Client: A phenylalanine on a helix of ribosomal protein L7Ae, from Bacillales, sits among side chains from both halves of my antibody Fv. What does this site want from a binder?

Target: MSNEKARSLNQDSYVIGLKQTTKALMKHNVQMVIIAQDVNIHILSKVLSLAFETGVPIDFRPTRQELGSHYGIEVNATVVALLK

Starting Fv, numbered sequentially along each chain: VH: QVQLVESGGGLVKPGGSLRLSCAASGFTFSKSLMNWVRQAPGKGLEWVGRIRSKRFSYTTDHAAPVKGRFAISRDDSENTLYLQMNSLKTEDTAVYYCTTLLVSVSSTKLEIKAVWGQGTMVTVSS VL: DIQMTQSPSSLSASVGDRVTITCRAGQSIGKSLNWYQQKPGKAPKLLIYAAPILLSGVPSRFSGSGSGTDFTLTISSLQREDFATYYCQQWYRLYSFGGGTKVEIK

Modelled complex:
């Protein structure tokens, strides 16, 4: 059994925000989309529509503050796309 | 009224081919990711494959058991999804459904709607 | 394909019972799991999207929970119309369904 080599802690790349997420999705470069559950309902609908159109998996964080903190961002984050 | 209607099922011998159609109405078909799902008699649901919209380059994915034998296509001008099935095997015997997910906002509520057709039966038998 | 192990495969219950159905993914899938209800001769109906989002028009007695590998569909007080087969479905990588749980009235 080869042990999957440890990746460096900062190997994963990501983009923040709806505009950058959409751009990455159109390039087929997104592994997963993460959205804060407390965002405006229209933003949530747009992100879900994009996920439905692409089949890209979605995960959630309870709040914009928690999502921002997870990625070391001092401001709230509405959506993050994890890049391939 | 949002609707999906499958057709083209029937009896076919092993090794044969069949083309299924799925007619869509009541939503913007050209922007939808479309799926095929099948169910053998008395068995569970099995995903077959999907095709993305033009905006996402009509890319497709297939489940392993059908890869290389089935092909998914669409005609956005006719609001129709297709499943071309080649080299059919008895284990392909199933009801075939097309399905998609839609999302919208109504008043202040998020609405998610799963749309399924009623299915078309494919029987692969000697 | 991500293997989905659903249990139990069948159960018998009475109206009013609390019913719990579990689904285990062969690897972590985050919250990328849906629950479907299917009655004989009918197409499946989506109940729960991205565990635990309950779809509009689905009775509040249905709830979904879980993240990662272990997921649960709960029916808090079973009704006659809830007798059906239930499927989980992952959409983390491609799609795959669990084997189903047939819920029968006692």
């Amino acid at each position: 059994m080869s042990n999957e080599k440890a990746r460096s802690l900062n190997q994963d790349s990501y983009v923040i925000g709806l505009k950058q997420t959409t751009k990455a999705l159109m390039k087929h470069n997104v592994q997963m989309v993460i959205i804060a559950q407390d965002v405006n309902i229209h933003i949530l609908s747009k992100v879900l529509s994009l996920a439905f159109e692409t089949g890209v998996p979605i995960d959630f964080r309870p709040t914009r503050q928690e999502l921002g903190s997870h990625y070391g961002i001092e401001v709230n984050a509405t959506v993050v796309a994890l890049l391939k | 009224q949002v609707q999906l209607v499958e057709s083209g099922g029937g009896l076919v011998k092993p090794g044969g081919s069949l083309r299924l159609s799925c007619a869509a109405s009541g939503f913007t078909f050209s922007k939808s990711l479309m799926n095929w799902v099948r169910q053998a008699p008395g068995k569970g649901l099995e995903w077959v494959g999907r095709i993305r919209s033009k905006r996402f380059s009509y890319t497709t994915d297939h489940a392993a058991p059908v890869k290389g034998r089935f092909a998914i296509s669409r005609d956005d001008s006719e609001n129709t999804l297709y499943l071309q099935m080649n080299s059919l095997k008895t284990e392909d015997t199933a009801v075939y459904y097309c399905t998609t997910l839609l999302v919208s906002v109504s008043s202040t509520k998020l609405e998610i709607k799963a749309v399924w057709g009623q299915g078309t039966m494919v029987t692969v038998s000697s | 394909d991500i293997q989905m192990t659903q249990s139990p495969s069948s159960l018998s219950a009475s109206v009013g019972d609390r019913v719990t159905i579990t689904c285990r993914a062969g690897q972590s899938i985050g919250k990328s799991l849906n629950w479907y209800q299917q009655k004989p001769g009918k197409a499946p109906k989506l109940l729960i999207y991205a565990a635990p989002i309950l779809l509009s028009g689905v009775p509040s007695r249905f709830s979904g929970s879980g993240s990662g590998t272990d997921f649960t569909l709960t029916i808090s007080s079973l009704q006659r119309e809830d007798f059906a087969t239930y499927y989980c479905q992952q959409w983390y990588r491609l799609y795959s369904f669990g084997g189903g749980t047939k819920v029968e009235i006692k």

Consultant: Every effect on binding described here, like every structure, is computed rather than measured. That phenylalanine is target Phe52. The heavy chain lies along its helix, while the light chain also reaches the neighbouring strand.

Client: What about heavy-chain tyrosine in place of Lys31, leucine in place of Phe56, aspartate in place of Leu110 and phenylalanine in place of Ile112?

Consultant: Lys31 grazes target Glu53, Phe56 rests against target Leu25, Met26, Glu53 and Thr54, Leu110 covers target Ile41, Leu44, Ser45 and Leu48, and Ile112 meets target Phe52. The variant is predicted to diminish binding greatly, with no reliable pose. Aspartate's charge on a greasy patch is one suspect.

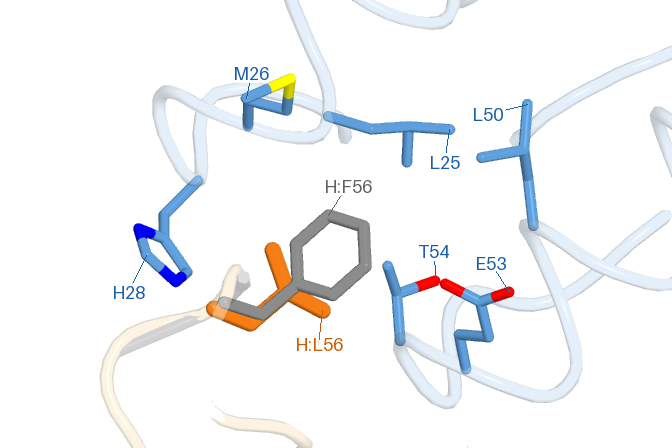
Leucine (orange) in place of heavy-chain Phe56 (gray), overlaid on the parent pose beside target Leu25, Met26 and Glu53 (blue). Only one of the repeated predictions is pictured each time, with dashes for its possible hydrogen bonds; the text goes by what most predictions agree on, which may be fewer bonds.

Client: And heavy-chain phenylalanine in place of both Leu33 and Leu110, leucine in place of Phe56 and arginine in place of Ser57?

Consultant: Leu33 contacts target Glu53 and Thr54, Ser57 brushes target His28, and the others sit as described. This is predicted to diminish binding sharply. No dependable structure emerges to show why.

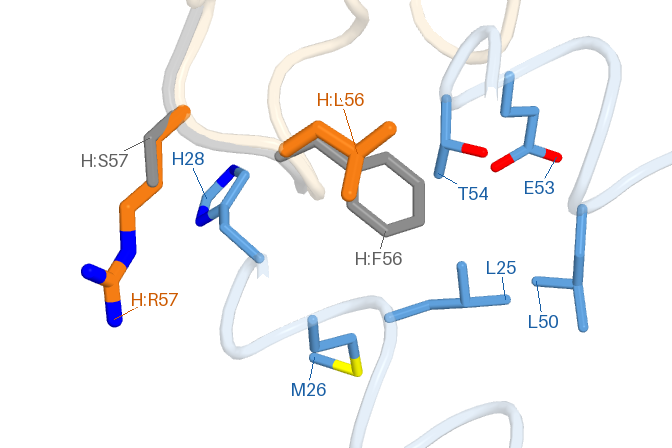
Heavy-chain Leu56 and Arg57 overlaid on the parent pose near target Met26 and His28.

Client: Heavy-chain glutamine in place of Ser104 and tyrosine in place of Leu110?

Consultant: Ser104 skims target Ser45, which Leu110 also contacts. The pair is predicted to diminish binding. Gln104 finds no lasting partner and Tyr110 loses Ser45, so a ring may fit this patch poorly.

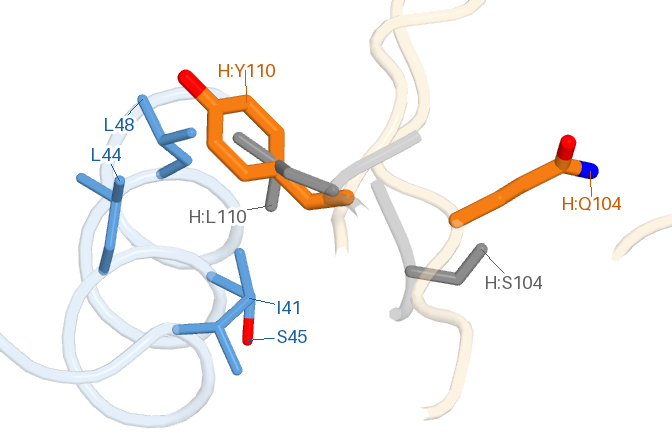
Heavy-chain Tyr110 and Gln104 with target Ile41, Leu44, Ser45 and Leu48.

Client: Tyrosine in place of both heavy-chain Phe56 and light-chain Gly30?

Consultant: Phe56 has its side-chain contacts and a backbone hydrogen bond to target His28, while Gly30 hardly reaches target Asp59. This variant is predicted to boost binding and becomes the parent sequence. Tyr56 keeps those contacts and adds a hydrogen bond to target Glu53, and Tyr30 leans on target Met32. Either could account for the gain.

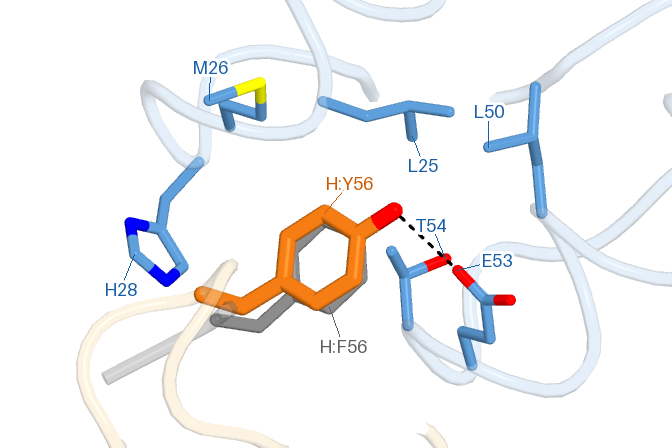
Tyrosine in place of heavy-chain Phe56, with target Met26, His28 and Glu53.

Client: Heavy-chain tyrosine in place of Leu33, glutamine in place of Leu101 and leucine in place of Ile112, plus valine in place of light-chain Tyr30?

Consultant: Leu33 meets target Glu53 and Thr54, Leu101 and Ile112 touch target Phe52, and Tyr30 covers target Met32. These substitutions are predicted to diminish binding severely, leaving the pose uncertain. Crowding at position 33 or polarity beside Phe52 might contribute.

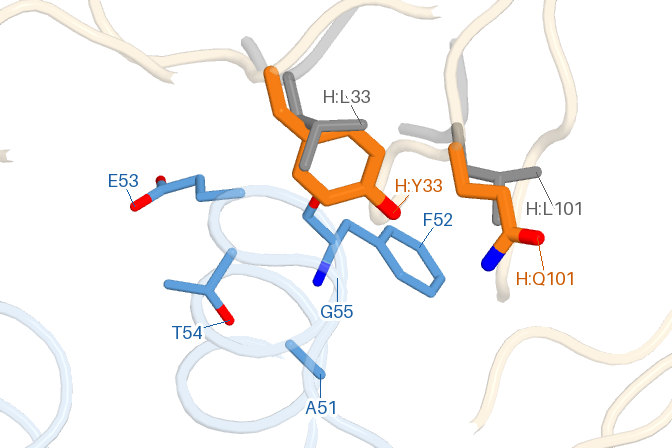
Heavy-chain Tyr33 and Gln101 overlaid on the parent pose near target Phe52 and Glu53.

Client: Valine in place of heavy-chain Leu110 and asparagine in place of light-chain Ser32?

Consultant: Leu110 spans its hydrophobic patch, and Ser32 now only brushes target Pro57 and Ile58. Predicted binding is essentially unchanged, so the parent sequence stays. Val110 loses target Leu48, while Asn32 contacts Pro57 and hydrogen-bonds to Ile58's backbone, perhaps an even trade.

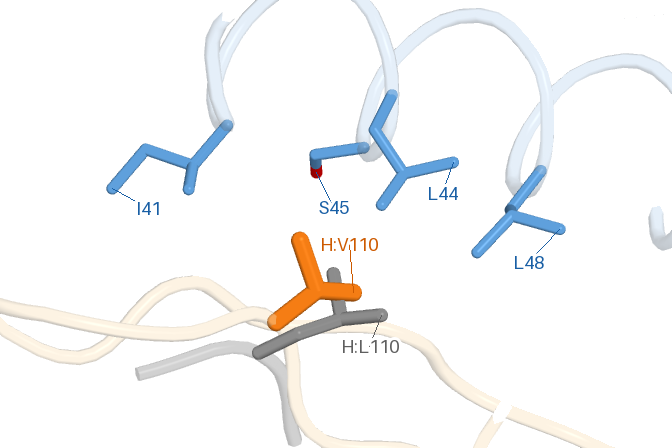
Valine in place of heavy-chain Leu110, with target Ile41, Leu44 and Leu48.

Client: Heavy-chain leucine in place of Thr59, tyrosine in place of Leu101 and phenylalanine in place of Val105, with tryptophan in place of light-chain Tyr92?

Consultant: Thr59 grazes target His28, Leu101 meets target Phe52, Val105 touches target Ile41 and His42, and Tyr92 rests on target Pro57. The set is predicted to diminish binding greatly. The larger side chains keep those partners, so the contacts leave this unexplained.

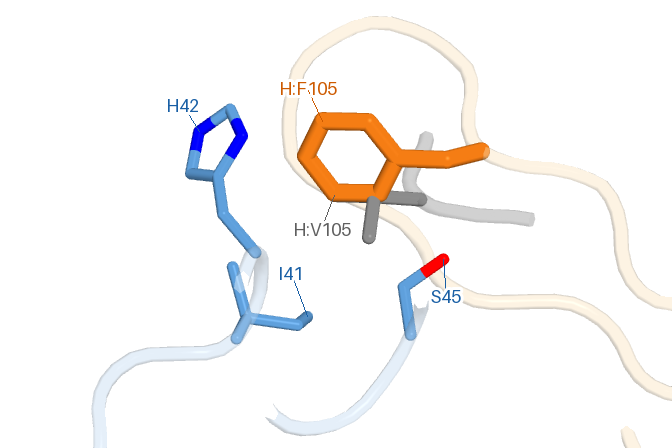
Phenylalanine in place of heavy-chain Val105, with target Ile41, His42 and Ser45.

Client: Heavy-chain histidine in place of Lys31, serine in place of Leu33, glycine in place of Tyr56 and isoleucine in place of Leu110?

Consultant: The first three border target Glu53, and Leu110 covers the patch around target Leu44. This is predicted to diminish binding steeply. The pose shifts and Gly56 scarcely reaches the target. Losing the ring probably matters, despite new hydrogen bonds elsewhere.

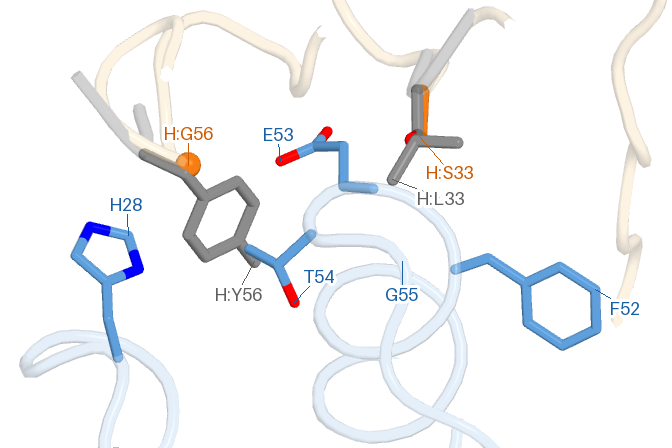
Heavy-chain Gly56 and Ser33 near target His28, Glu53 and Thr54, with the parent overlaid on the new pose.

Client: Heavy-chain lysine in place of Tyr56 and threonine in place of Val105?

Consultant: Tyr56 bridges target Leu25, Met26 and Glu53, and Val105 touches target Ile41 and His42. Together the substitutions are predicted to diminish binding greatly, and no trustworthy pose results. Flexible, charged lysine likely cannot replace the ring's broad surface.

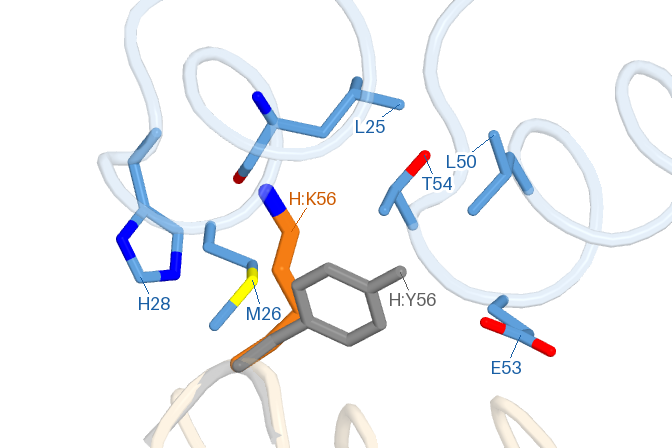
Heavy-chain Lys56 overlaid on the parent pose near target Leu25, Met26 and Glu53.

Client: Heavy-chain valine in place of Leu102 and tryptophan in place of Lys109?

Consultant: The originals only skim target Phe52 and Ile41, respectively. The variant is predicted to diminish binding. Its contacts stay equally faint and offer no explanation.

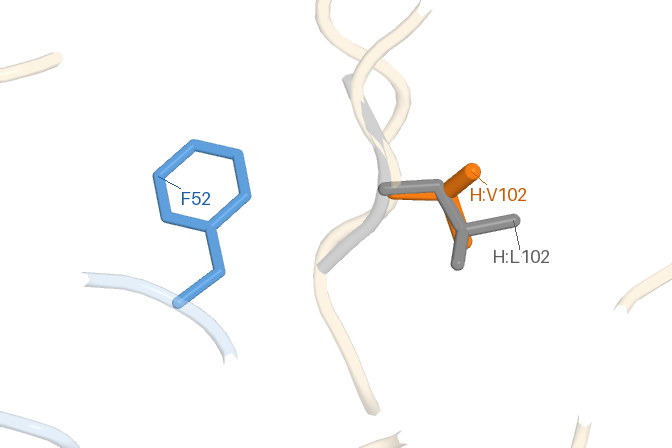
Valine in place of heavy-chain Leu102, with target Phe52.

Client: Heavy-chain alanine in place of Leu101, threonine in place of Val105 and valine in place of Leu110, with asparagine in place of light-chain Ser32?

Consultant: Those heavy-chain residues line the target helix from Ile41 to Phe52, and Ser32 brushes target Pro57 and Ile58. The combination is predicted to boost binding and is carried forward as the parent sequence. Ala101 still touches Phe52, Val110 retains the whole patch, Thr105 hydrogen-bonds to target Ser45, and Asn32 to Ile58's backbone. Since Val110 with Asn32 is neutral in the earlier variant, Ala101, Thr105 or both probably tip the balance.

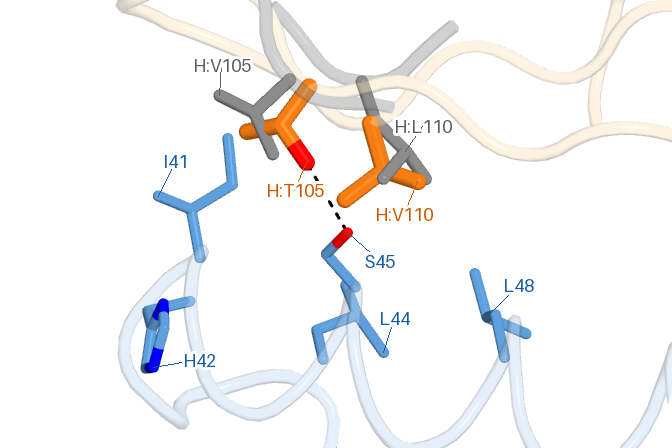
Heavy-chain Val110 and Thr105 with target Ile41, Ser45 and Leu48.

Client: Heavy-chain phenylalanine in place of Tyr56 and glutamine in place of Thr108, with light-chain threonine in place of Ala50 and leucine in place of Tyr92?

Consultant: Tyr56 hydrogen-bonds to target Glu53, Thr108 grazes target Ile41, Ala50 meets target Phe60, and Tyr92 meets target Pro57. This is predicted to diminish binding. The Glu53 bond and the Phe60 contact both disappear, and either loss could matter.

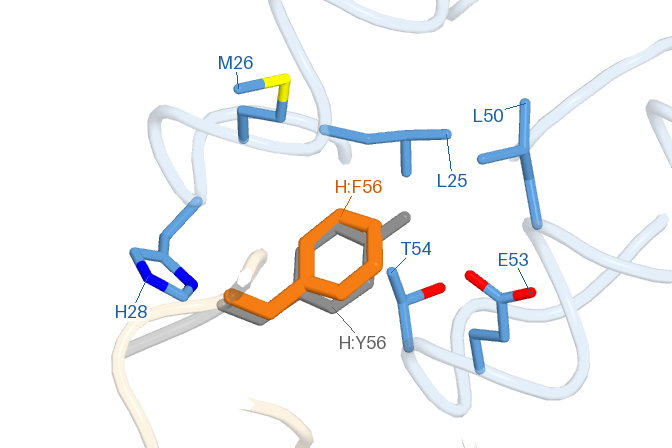
Phenylalanine in place of heavy-chain Tyr56, with target Met26 and Glu53.

Client: Heavy-chain phenylalanine in place of Tyr56, aspartate in place of Thr105 and leucine in place of Val110, plus glycine in place of light-chain Tyr30?

Consultant: In this parent sequence, Tyr56, Thr105 and Tyr30 hydrogen-bond to target Glu53, Ser45 and Arg7, respectively, while Val110 covers its patch. The changes are predicted to diminish binding. Leu110 keeps valine's partners, but those hydrogen bonds vanish, which seems the likelier cause.

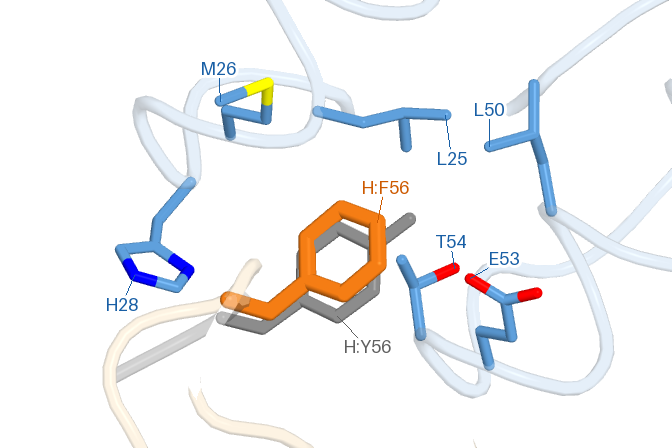
Phenylalanine in place of heavy-chain Tyr56, with target Leu25, His28 and Glu53.

Client: Heavy-chain methionine in place of Leu33, asparagine in place of Arg50, arginine in place of Thr105 and threonine in place of Val110?

Consultant: Leu33 and, faintly, Arg50 touch target Thr54, while Thr105 and Val110 share target Ile41 and Ser45. This variant is predicted to diminish binding sharply. The antibody shifts, with Arg105 forming a salt bridge to target Glu53 and Thr110 keeping only Ser45. That bridge apparently cannot repay the lost hydrophobic contact.

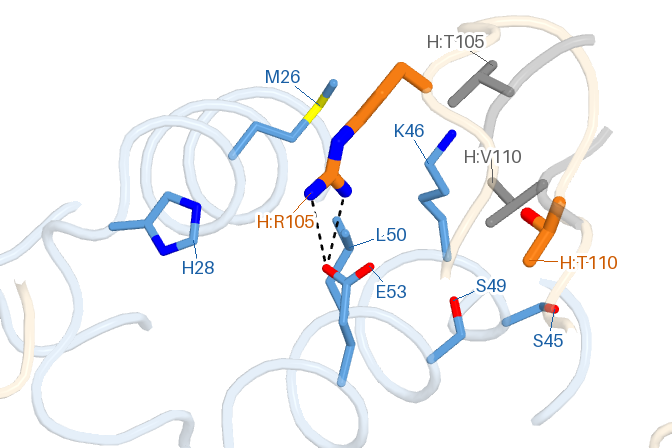
Heavy-chain Thr110 and Arg105 near target Met26, Ser45 and Glu53, with the parent overlaid on the new pose.

Client: Heavy-chain phenylalanine in place of Leu33 and glutamine in place of Leu102?

Consultant: Leu33 sits against target Glu53 and Thr54, and Leu102 skims target Phe52. The pair is predicted to diminish binding greatly. Phe33 contacts Phe52 instead, and heavy-chain Tyr56 loses its hydrogen bonds, suggesting that the added bulk disturbs its neighbours.

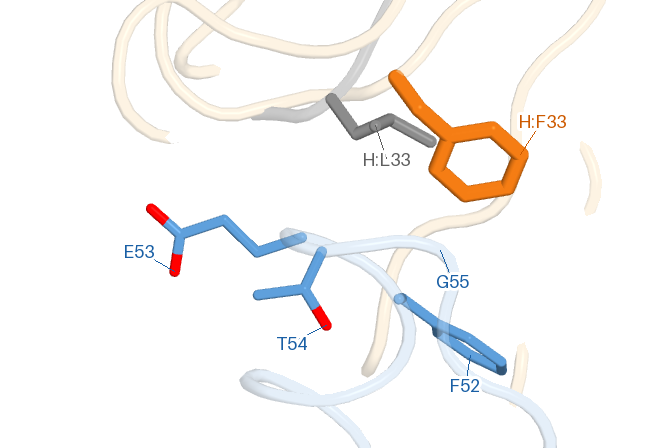
Phenylalanine in place of heavy-chain Leu33, with target Phe52, Glu53 and Thr54.

Client: Heavy-chain tyrosine in place of Arg52 and phenylalanine in place of Tyr56, with light-chain aspartate in place of Tyr49 and phenylalanine in place of Tyr92?

Consultant: Arg52 hydrogen-bonds to target Thr54's backbone and Tyr56 to target Glu53, while Tyr49 meets target Phe52 and Tyr92 target Pro57. These are predicted to diminish binding severely. Asp49 leaves Phe52, Phe56 lacks tyrosine's hydrogen bonds, and heavy-chain Arg55 loses its salt bridge to Glu53. The damage is probably shared.

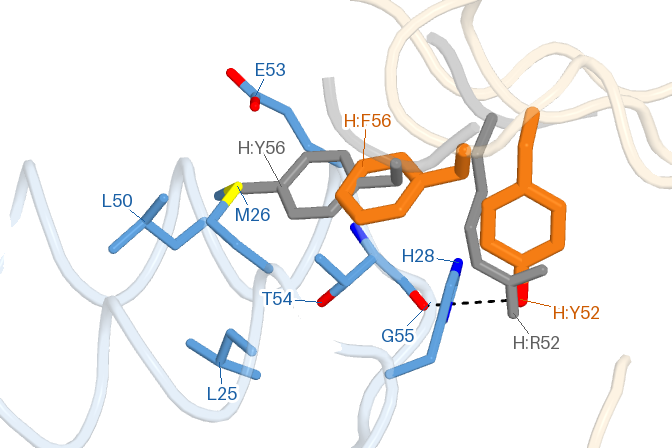
Heavy-chain Phe56 and Tyr52 with target His28, Glu53 and Thr54.

Client: Asparagine in place of heavy-chain Leu33 and phenylalanine in place of light-chain Tyr30?

Consultant: Leu33 contacts target Glu53 and Thr54, and Tyr30 engages target Arg7, Met32 and Asp59. This is predicted to diminish binding greatly, with no credible pose. Asparagine may pack less well than leucine, and phenylalanine lacks the hydroxyl that presumably holds Arg7.

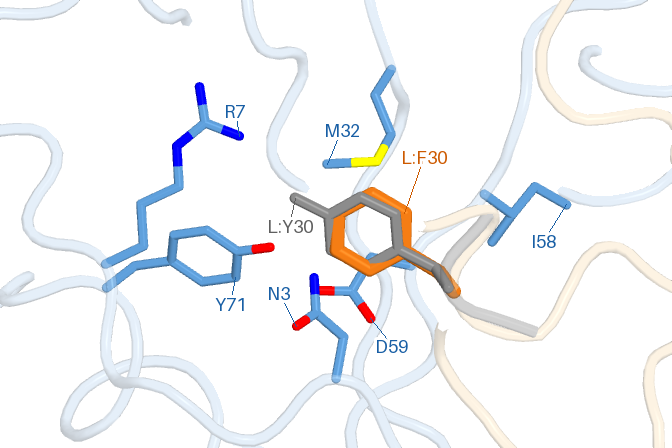
Light-chain Phe30 overlaid on the parent pose near target Arg7, Met32 and Asp59.

Client: Light-chain serine in place of Lys31 and phenylalanine in place of Trp91?

Consultant: Lys31 has no regular partner, while Trp91 lies on target Pro57 and Ile58. The variant is predicted to diminish binding. Ser31 hydrogen-bonds to the backbone of target Ile58 and Phe60, but the smaller Phe91 hardly reaches the target and heavy-chain Tyr56 loses its hydrogen bonds. The losses seem to outweigh the gain.

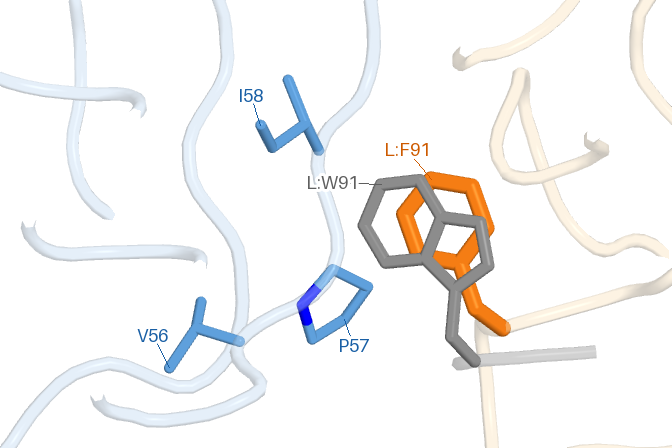
Phenylalanine in place of light-chain Trp91, with target Pro57 and Ile58.

Client: Which design comes out best overall?

Consultant: The one carrying heavy-chain Tyr56, Ala101, Thr105 and Val110 with light-chain Tyr30 and Asn32. Together these are predicted to boost binding greatly over the start, with a confidently modelled interface.

Its sequence: VH: QVQLVESGGGLVKPGGSLRLSCAASGFTFSKSLMNWVRQAPGKGLEWVGRIRSKRYSYTTDHAAPVKGRFAISRDDSENTLYLQMNSLKTEDTAVYYCTTALVSTSSTKVEIKAVWGQGTMVTVSS VL: DIQMTQSPSSLSASVGDRVTITCRAGQSIYKNLNWYQQKPGKAPKLLIYAAPILLSGVPSRFSGSGSGTDFTLTISSLQREDFATYYCQQWYRLYSFGGGTKVEIK

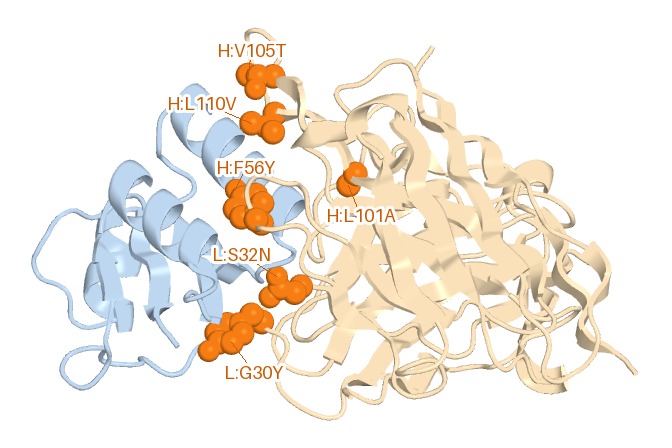
The final complex, with the target pale blue, the antibody pale orange and the substituted side chains as orange spheres.

Client: So what does this target want?

Consultant: The predictions favor compact heavy-chain residues along the target helix from Ile41 to Phe52: nonpolar Ala101, Val103, Val110 and Ile112, with Thr105 offering a hydroxyl to target Ser45. Around target Glu53 and Thr54, they favor heavy-chain Leu33, Arg52 and Arg55, plus Tyr56 for both packing and hydrogen bonding.

In the light chain, they favor Tyr49 against target Phe52, small Ala50 against target Phe60, broad Trp91 and hydrogen-bonding Asn32 at target Pro57 and Ile58, and Tyr30 reaching target Arg7 and Met32.

They disfavor replacing heavy-chain Leu33, removing the ring at heavy-chain 56, and putting charges or aromatic rings at heavy-chain 105 or 110. Every variant combines substitutions, so each single-position preference remains an inference.